A nanobody against a plant UBA domain

A methionine at the end of a helix, flanked by arginines, an aspartate and a short loop, marked the binding site on this UBA domain-containing protein from Pentapetalae.

Target sequence: MSRQTSPGSSGDPIADKYITSGLNRDAVPLAVANFGDNPTKVREFADHYTRLRDMGFSSNAVGEALLMFDNDTEKALAYLLNNSS

Starting nanobody: DVQLVESGGGLVQAGGSLRLSCAASGFTFSKAPMYWGRQAPGKGREWVSGIDSDGTLKAYASSVKGRFTISRDNAKNTLYLQMNNLKPEDTALYYCVKPKHKGVDRFSLNDEYQYWGQGTQVTVSS

This is the structural model for those sequences.
């Protein structure tokens, strides 16, 4: 179902649960798709995502780097630094 | 207005060490990520190191990892770069860098997206 509803809705009830709880709405669908309904992993991924976004990297680049390095933010940041020019 | 003033550069022999400082003003330093960049003669700008606002997340270009250490003192609004085991290829103008905007999908090392200081020259003789 692709229909959006009230704030925090992504059309996926699992993702909506995390978004409604305050996690980054761009990070949550990616986290749920890769880790499932795992509160610890989803929250950790969303936190790391927000930190890298705050450092100035694009949404797509941050998501890809975190997944590439198994949610290791230091390795993801190093990759982002070495591939930004 | 944002001001970034680098210091601590100089002439050093290969294998030597230098510590760069960047005095920051015009923004809430403790809430901003910071970076060091450099530009060697005849080359483009390149990325050296980055640090998040509270100093817990740090990263380095592969060419300097293990030799350079980034740090910050949020009480003094100062960013540091400790450079050890310097090599002639480290010769460059070193810049303190602050992103203009958080979460912008156009991160790059050019002037359009970053505030850059005036730079401090590091020259490593062989």
């Amino acid at each position: 179902m692709s229909r959006q509803t009230s704030p925090g809705s992504s059309g996926d009830p699992i993702a909506d649960k995390y978004i409604t709880s305050g996690l980054n709405r761009d990070a949550v669908p990616l986290a749920v798709a890769n880790f499932g309904d795992n509160p610890t992993k989803v929250r950790e991924f969303a936190d790391h995502y927000t930190r890298l976004r705050d450092m100035g990297f694009s949404s797509n680049a941050v998501g890809e780097a975190l997944l590439m390095f198994d949610n290791d933010t230091e390795k993801a940041l190093a990759y982002l630094l070495n591939n930004s020019s | 207005d944002v001001q970034l003033v680098e210091s601590g550069g100089g002439l050093v022999q290969a294998g030597g060490s230098l510590r760069l400082s960047c005095a920051a003003s015009g923004f809430t330093f403790s809430k901003a990520p910071m970076y060091w960049g450099r530009q060697a003669p005849g080359k483009g700008r390149e990325w050296v190191s980055g640090i998040d606002s509270d100093g817990t997340l740090k990263a380095y270009a592969s060419s300097v990892k293990g030799r350079f250490t980034i740090s910050r003192d949020n009480a003094k609004n100062t960013l540091y770069l400790q450079m050890n085991n310097l090599k002639p290829e480290d010769t460059a103008l070193y810049y303190c860098v602050k992103p203009k905007h958080k979460g912008v999908d156009r991160f790059s090392l050019n002037d359009e997206y970053q505030y850059w200081g005036q730079g401090t020259q590091v020259t490593v003789s062989s």

Numbering runs sequentially along each chain, not by an antibody scheme. All structures and mutation effects here were computed, not measured. The nanobody initially met that methionine, the target's Met55, with Pro33, Tyr35 and Asp52. Each trial mutated the best design so far, the parent.

Trial 1 made p.Leu57Ser in CDR2, where leucine had rested against the target's helical Thr73, Glu74 and Leu77. The mutation weakened predicted binding. Serine only grazed target Arg51 and Thr73, probably being too short and polar to cover that surface, and a new contact between binder Lys102 and target Asp54 did not compensate.

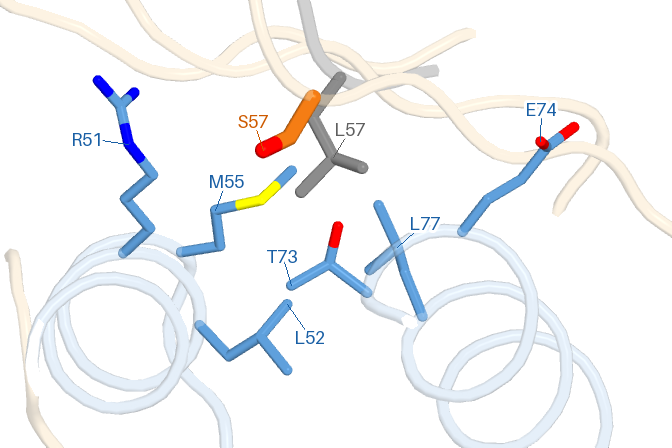
Mutation p.Leu57Ser near target Thr73, Glu74 and Leu77, with the old side chain gray, the new one orange and target residues blue. The close-ups each come from a single predicted structure, whose polar contacts are dashed; the description keeps to bonds found in a majority of the models.

Trial 2 combined p.Pro33Ile, p.Asp52Leu, p.Asp105Gly and p.Gln114Ala. Pro33 and Asp52 had touched the target's Met55, the aspartates had paired with its Arg51 and Arg53 respectively, and Gln114 had no consistent partner. Against the parent, predicted binding was far weaker. No reliable pose emerged, and no single mutation could be blamed.

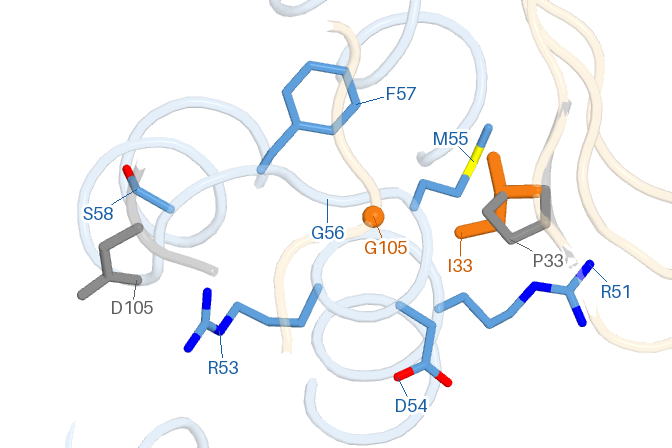
Mutations p.Asp105Gly and p.Pro33Ile on the parent's pose, near target Arg53 and Met55.

Trial 3 tried p.Tyr35Ala, p.Leu57Phe, p.Gly103Ser and p.Leu109Val. Tyr35 had hydrogen-bonded to the target's Met55 backbone and leaned on its Leu81, Leu57 had covered its helix, and the two CDR3 residues were peripheral. The variant was predicted to be much less able to bind. It could not be placed with confidence; losing the tyrosine's ring and hydroxyl was one plausible cause.

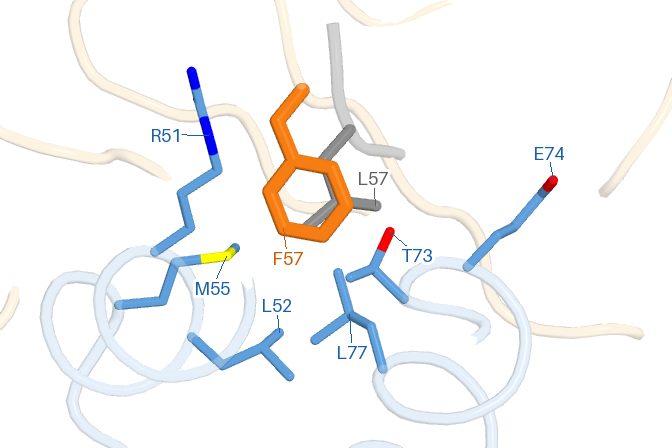
Mutation p.Leu57Phe near target Thr73, Glu74 and Leu77.

Trial 4 made p.Pro33Arg alone, replacing the CDR1 proline that lay against target Met55. The modelled interaction lost much of its strength, and no dependable pose remained. A long, charged side chain presumably suited this snug, nonpolar contact poorly.

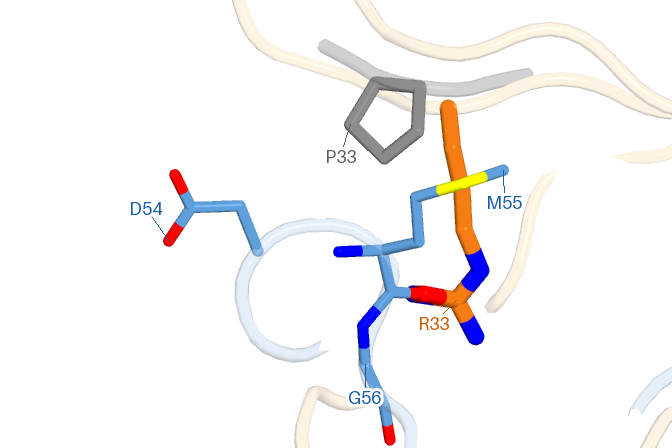
Mutation p.Pro33Arg near target Asp54, Met55 and Gly56.

Trial 5 brought together p.Tyr35Arg, p.Thr56Met, p.Leu57Phe and p.Gly103Leu. Tyr35 and Leu57 had held the contacts just described, while Thr56 brushed the target's Arg51 and Gly103 its Arg53 and Gly56. With these introduced, the prediction was far looser binding. The pose was unresolved, though putting a charge beside target Met55 and Leu81 may have contributed.

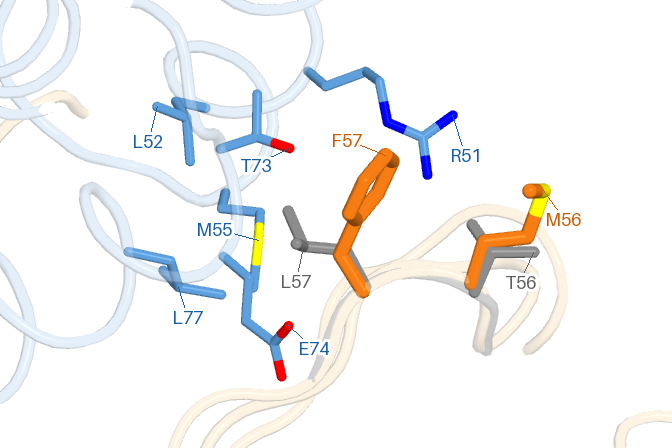
Mutations p.Leu57Phe and p.Thr56Met on the parent's pose, near target Arg51 and Leu77.

Trial 6 made p.Asp105Asn in CDR3. The aspartate had formed a salt bridge with the target's Arg53, touched its Ser58 and hydrogen-bonded to its Ser59 backbone. The mutation made essentially no difference to predicted binding, and the parent stayed. Asparagine merely skimmed target Ser58, suggesting that those polar contacts had been worth little, perhaps because water competed for them.

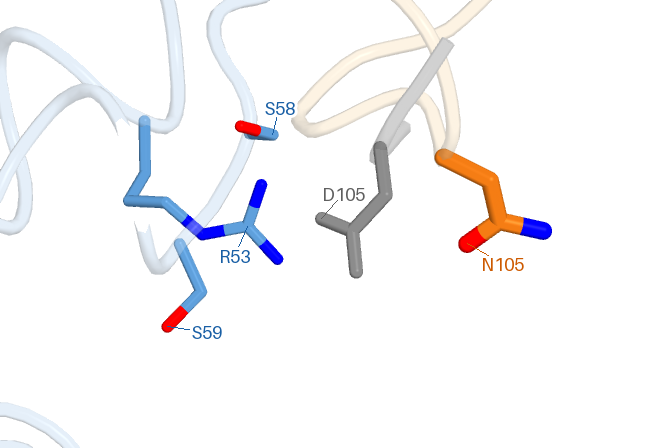
Mutation p.Asp105Asn near target Arg53, Ser58 and Ser59.

Trial 7 combined p.Gly50Asn, p.Leu57Pro, p.Gly103Tyr and p.Phe107Tyr. Gly50 had scarcely reached the target's Met55 and Leu81, and Phe107 had lain against its Gly56, Phe57 and Ser84; binder Leu57 and Gly103 sat as before. Computed binding was far weaker than the parent's. With no trustworthy pose, there were no contacts to explain why.

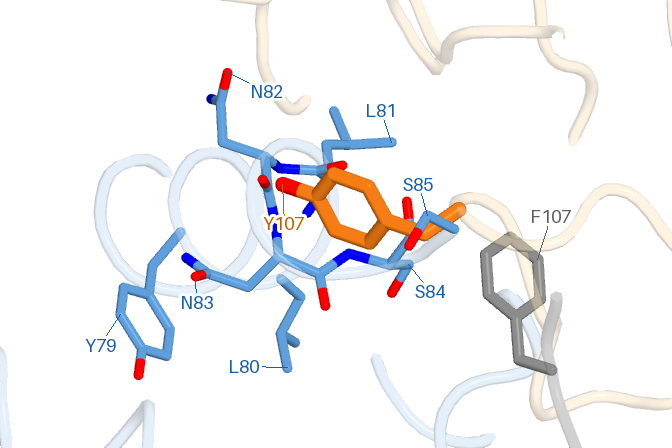
Mutation p.Phe107Tyr on the parent's pose, near target Leu81 and Ser84.

Trial 8 tried p.Gly50Val, p.Thr56Asp, p.Val104Asn and p.Asp105Glu. Gly50, Thr56 and Val104 had made only glancing contacts, whereas Asp105 had paired with target Arg53. The variant was predicted to be better able to bind and became the parent. Val50 now nestled against the target's Met55, Leu77 and Leu81, and Asn104 made a backbone hydrogen bond to its Arg53. Binder Asp56 and Glu105 made only light contact, and Tyr35 lost its packing against target Met55. Filling a hydrophobic gap with valine was an attractive explanation, but no trial isolated it.

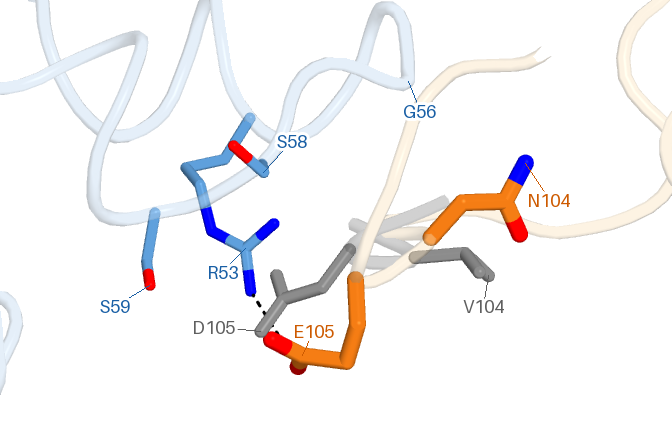
Mutations p.Asp105Glu and p.Val104Asn near target Arg53 and Ser58.

Trial 9 combined p.Tyr35Phe, p.Asp56Glu, p.Phe107Lys and p.Leu109Trp. Tyr35 had bonded to the target's Met55 backbone, Asp56 had brushed its Arg51, Phe107 had covered its loop, and Leu109 lacked a regular partner. The modelled interaction lost strength against the parent. Glu56 gained a salt bridge to target Arg51, but Phe35 lacked the hydrogen-bonding hydroxyl, and Lys107 and Trp109 hardly engaged. The lost bond and aromatic packing probably outweighed the new ion pair.

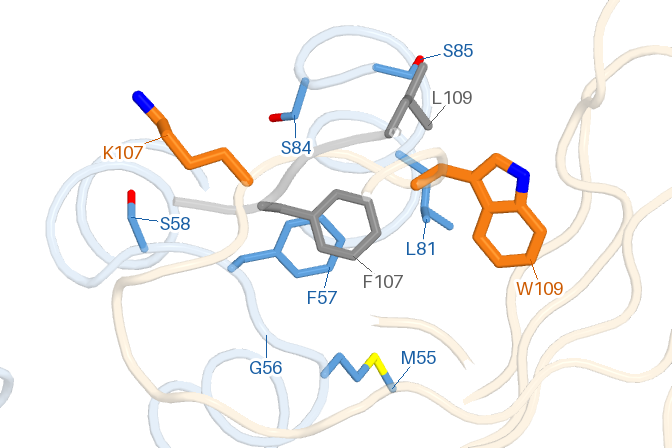
Mutations p.Phe107Lys and p.Leu109Trp near target Gly56, Phe57, Leu81 and Ser84.

Trial 10 made p.Tyr35Met, p.Asp52Trp, p.Leu57Thr and p.Arg106His. Tyr35 had bonded to the target's Met55, Asp52 and Leu57 had both engaged its Arg51, and Arg106 had skimmed its loop. Introducing these gave looser predicted binding. The pose shifted: Trp52 lay across target Arg51, Met55 and Leu77, and Thr57 hydrogen-bonded to that arginine, but Met35 made little contact and His106 none that persisted. Binder Val50 and Ala59 lost contacts with the target's Leu77 to Leu81 stretch, so the tryptophan may have displaced useful packing.

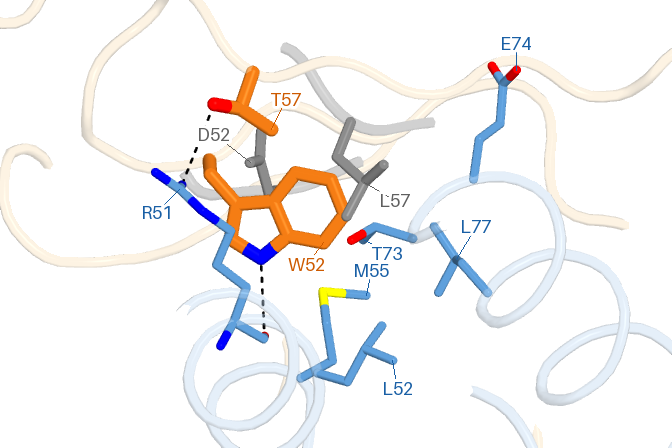
Mutations p.Asp52Trp and p.Leu57Thr near target Arg51, Met55 and Leu77.

Trial 11 made p.Ala59Pro, where the CDR2 alanine had fitted against target Leu77 and Ala78. The mutation made predicted binding much weaker. Proline kept only the leucine contact. Although binder Trp47 gained a hydrogen bond to target Asn82, Tyr60 lost its backbone bond to that residue and Tyr35 its bond to target Met55. Proline probably distorted the strand.

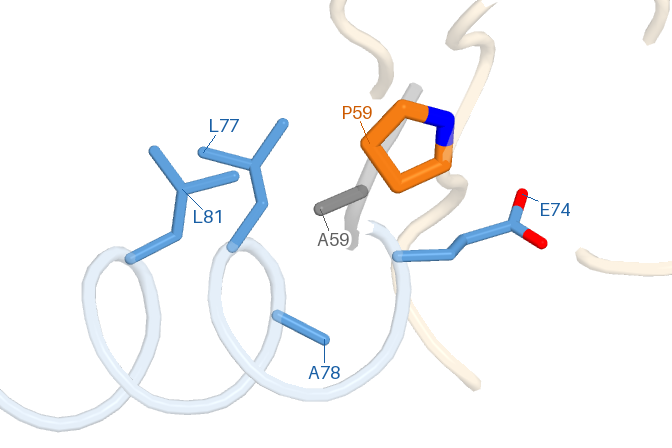
Mutation p.Ala59Pro near target Leu77 and Ala78.

Trial 12 made p.Pro33Leu at the proline touching target Met55. Compared with the parent, modelled binding was far weaker. Leucine still reached the methionine, but binder Val50 no longer did, Phe107 left target Gly56, and Tyr60 lost its bond to target Asn82. The larger side chain seemed to wedge the surfaces apart.

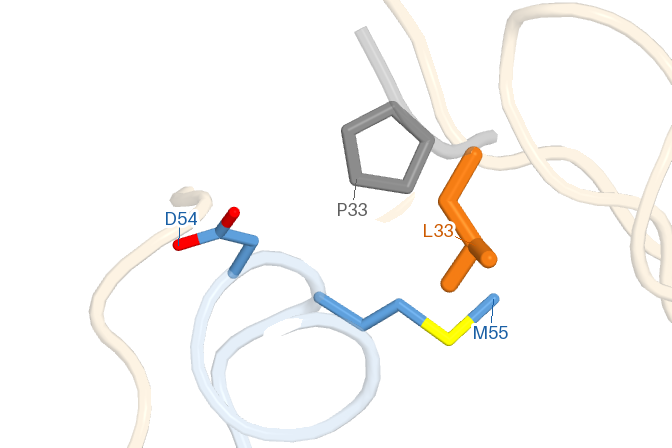
Mutation p.Pro33Leu near target Asp54 and Met55.

Trial 13 combined p.Asp52Asn, p.Asp54Met, p.Leu57Asn and p.Phe107Asp. Binder Asp52 had paired with target Arg51, binder Asp54 had brushed it, and Leu57 and Phe107 had covered the target's helix and loop. The variant was expected to be far less able to bind. No convincing pose was found, perhaps because a salt bridge and hydrophobic packing were removed together.

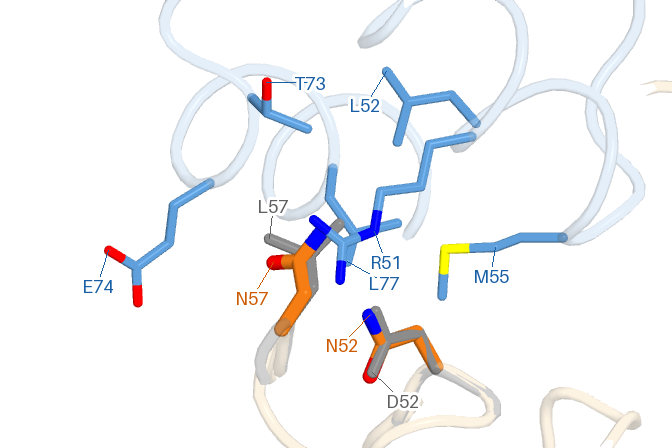
Mutations p.Leu57Asn and p.Asp52Asn on the parent's pose, near target Arg51 and Leu77.

Trial 14 made p.Pro33Met, again at the contact with target Met55. The computed interaction lost a great deal of strength. Methionine kept that contact, and binder Trp47 gained others, but the Tyr35 and Tyr60 hydrogen bonds disappeared and Leu57 left target Glu74. As with arginine and leucine, proline's compactness or backbone rigidity seemed to be missed.

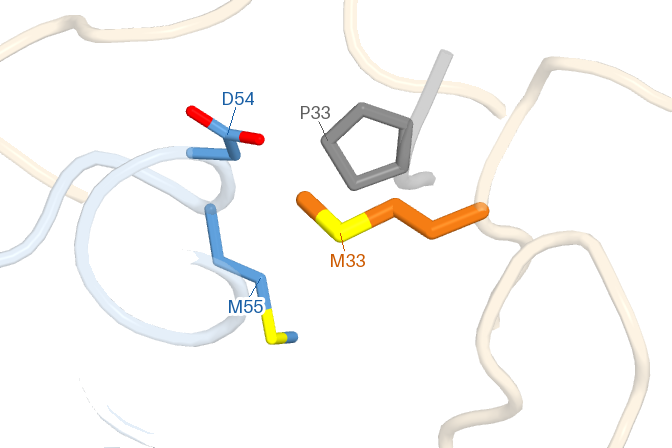
Mutation p.Pro33Met near target Asp54 and Met55.

Trial 15 tested p.Leu57Phe alone, replacing a leucine that spanned target Arg51, Thr73, Glu74 and Leu77. The predicted result was looser binding. The ring retained only the arginine and threonine. Together with the serine result, this suggested that leucine's branched shape mattered as well as its hydrophobicity.

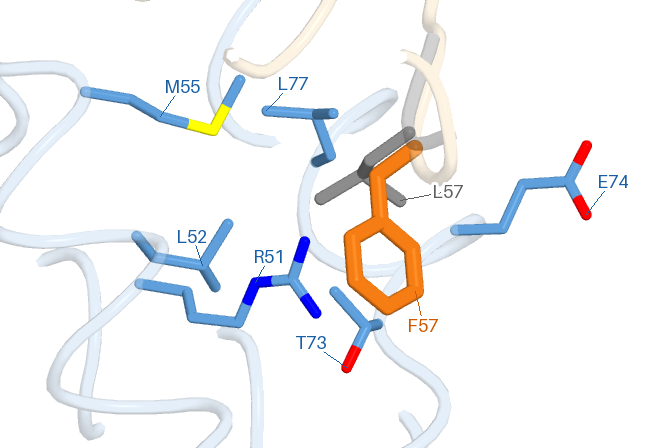
Mutation p.Leu57Phe near target Arg51, Thr73, Glu74 and Leu77.

Trial 16 made p.Asp54Thr in CDR2, where the aspartate only grazed target Arg51. The mutation strengthened predicted binding and was carried forward. Threonine touched the arginine just as lightly, while in CDR3 Glu105 settled against target Arg53 and Ser58. The local contacts did not explain the gain.

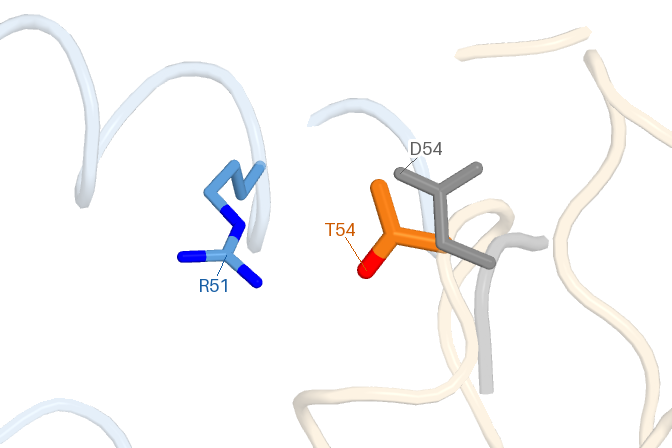
Mutation p.Asp54Thr near target Arg51.

Trial 17 tried p.Tyr35Ile, p.Leu57Gly, p.Gly103Lys and p.Arg106His. Tyr35 and Arg106 had hydrogen-bonded to the target backbone at Met55 and Gly56 respectively, Leu57 had covered the helix, and Gly103 had skirted target Arg53 and Asp54. Predicted binding was far weaker than the parent's. The pose was undetermined, although removing the leucine side chain was a likely contributor.

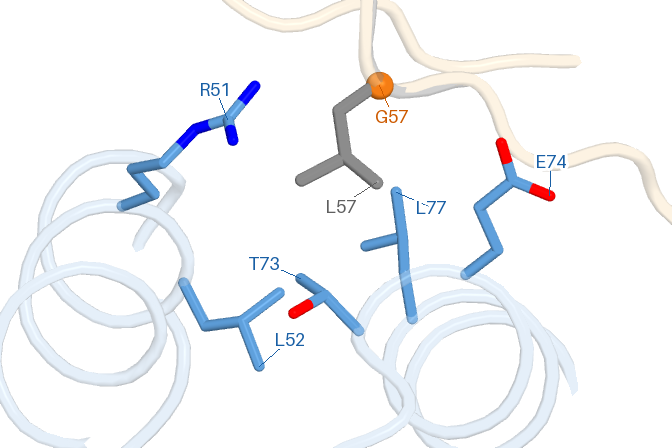
Mutation p.Leu57Gly on the parent's pose, near target Thr73, Glu74 and Leu77.

Trial 18 made p.Asp52Gly, removing the aspartate paired with target Arg51. The variant was predicted to be less able to bind. Glycine only brushed target Met55. Binder Tyr35 and Gly103 gained contacts, but Glu105 lost its packing and Arg106 its backbone bond. The missing salt bridge had probably helped to hold the binder in register.

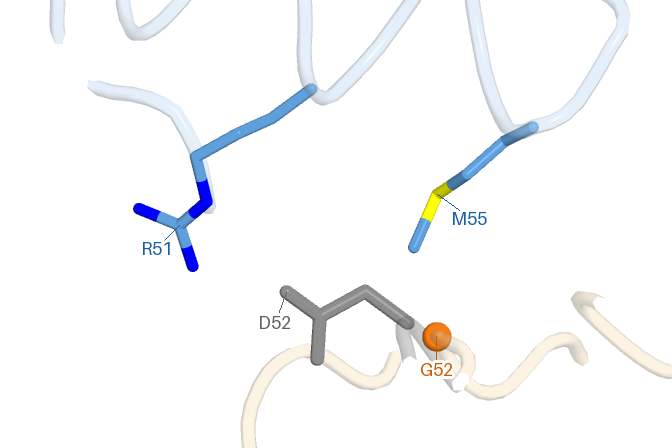
Mutation p.Asp52Gly near target Arg51 and Met55.

The best design overall came from trial 16 and carried p.Gly50Val, p.Asp54Thr, p.Thr56Asp, p.Val104Asn and p.Asp105Glu. Its predicted binding was far stronger than the starting nanobody's, though the modelled interface was only moderately certain.

Final nanobody: DVQLVESGGGLVQAGGSLRLSCAASGFTFSKAPMYWGRQAPGKGREWVSVIDSTGDLKAYASSVKGRFTISRDNAKNTLYLQMNNLKPEDTALYYCVKPKHKGNERFSLNDEYQYWGQGTQVTVSS

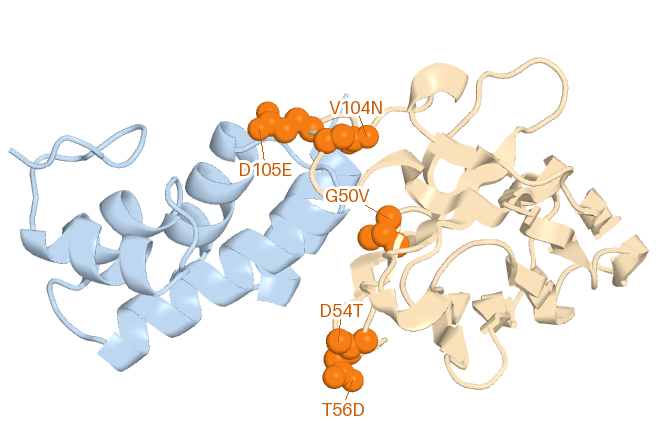
The final complex, with the target pale blue, the binder pale orange and side chains that differ from the start as orange spheres.

The predictions favored a close fit around the target's Met55, Leu77 and Leu81. On the binder, that meant compact Pro33, branched Leu57 and small Ala59, each supported by single mutations, and probably Val50. They also favored Asp52 opposite target Arg51, and neutral threonine over aspartate at binder position 54. Tyr35, bonded to the target backbone, and aromatic Phe107, lying on its loop, looked worth keeping, although both were only ever changed alongside other residues. Charge at binder position 105 seemed optional, even though Glu105 ultimately paired with target Arg53. The changes to avoid were longer side chains at binder position 33, proline at 59, a small polar or aromatic residue at 57, and stripping the side chain from 52.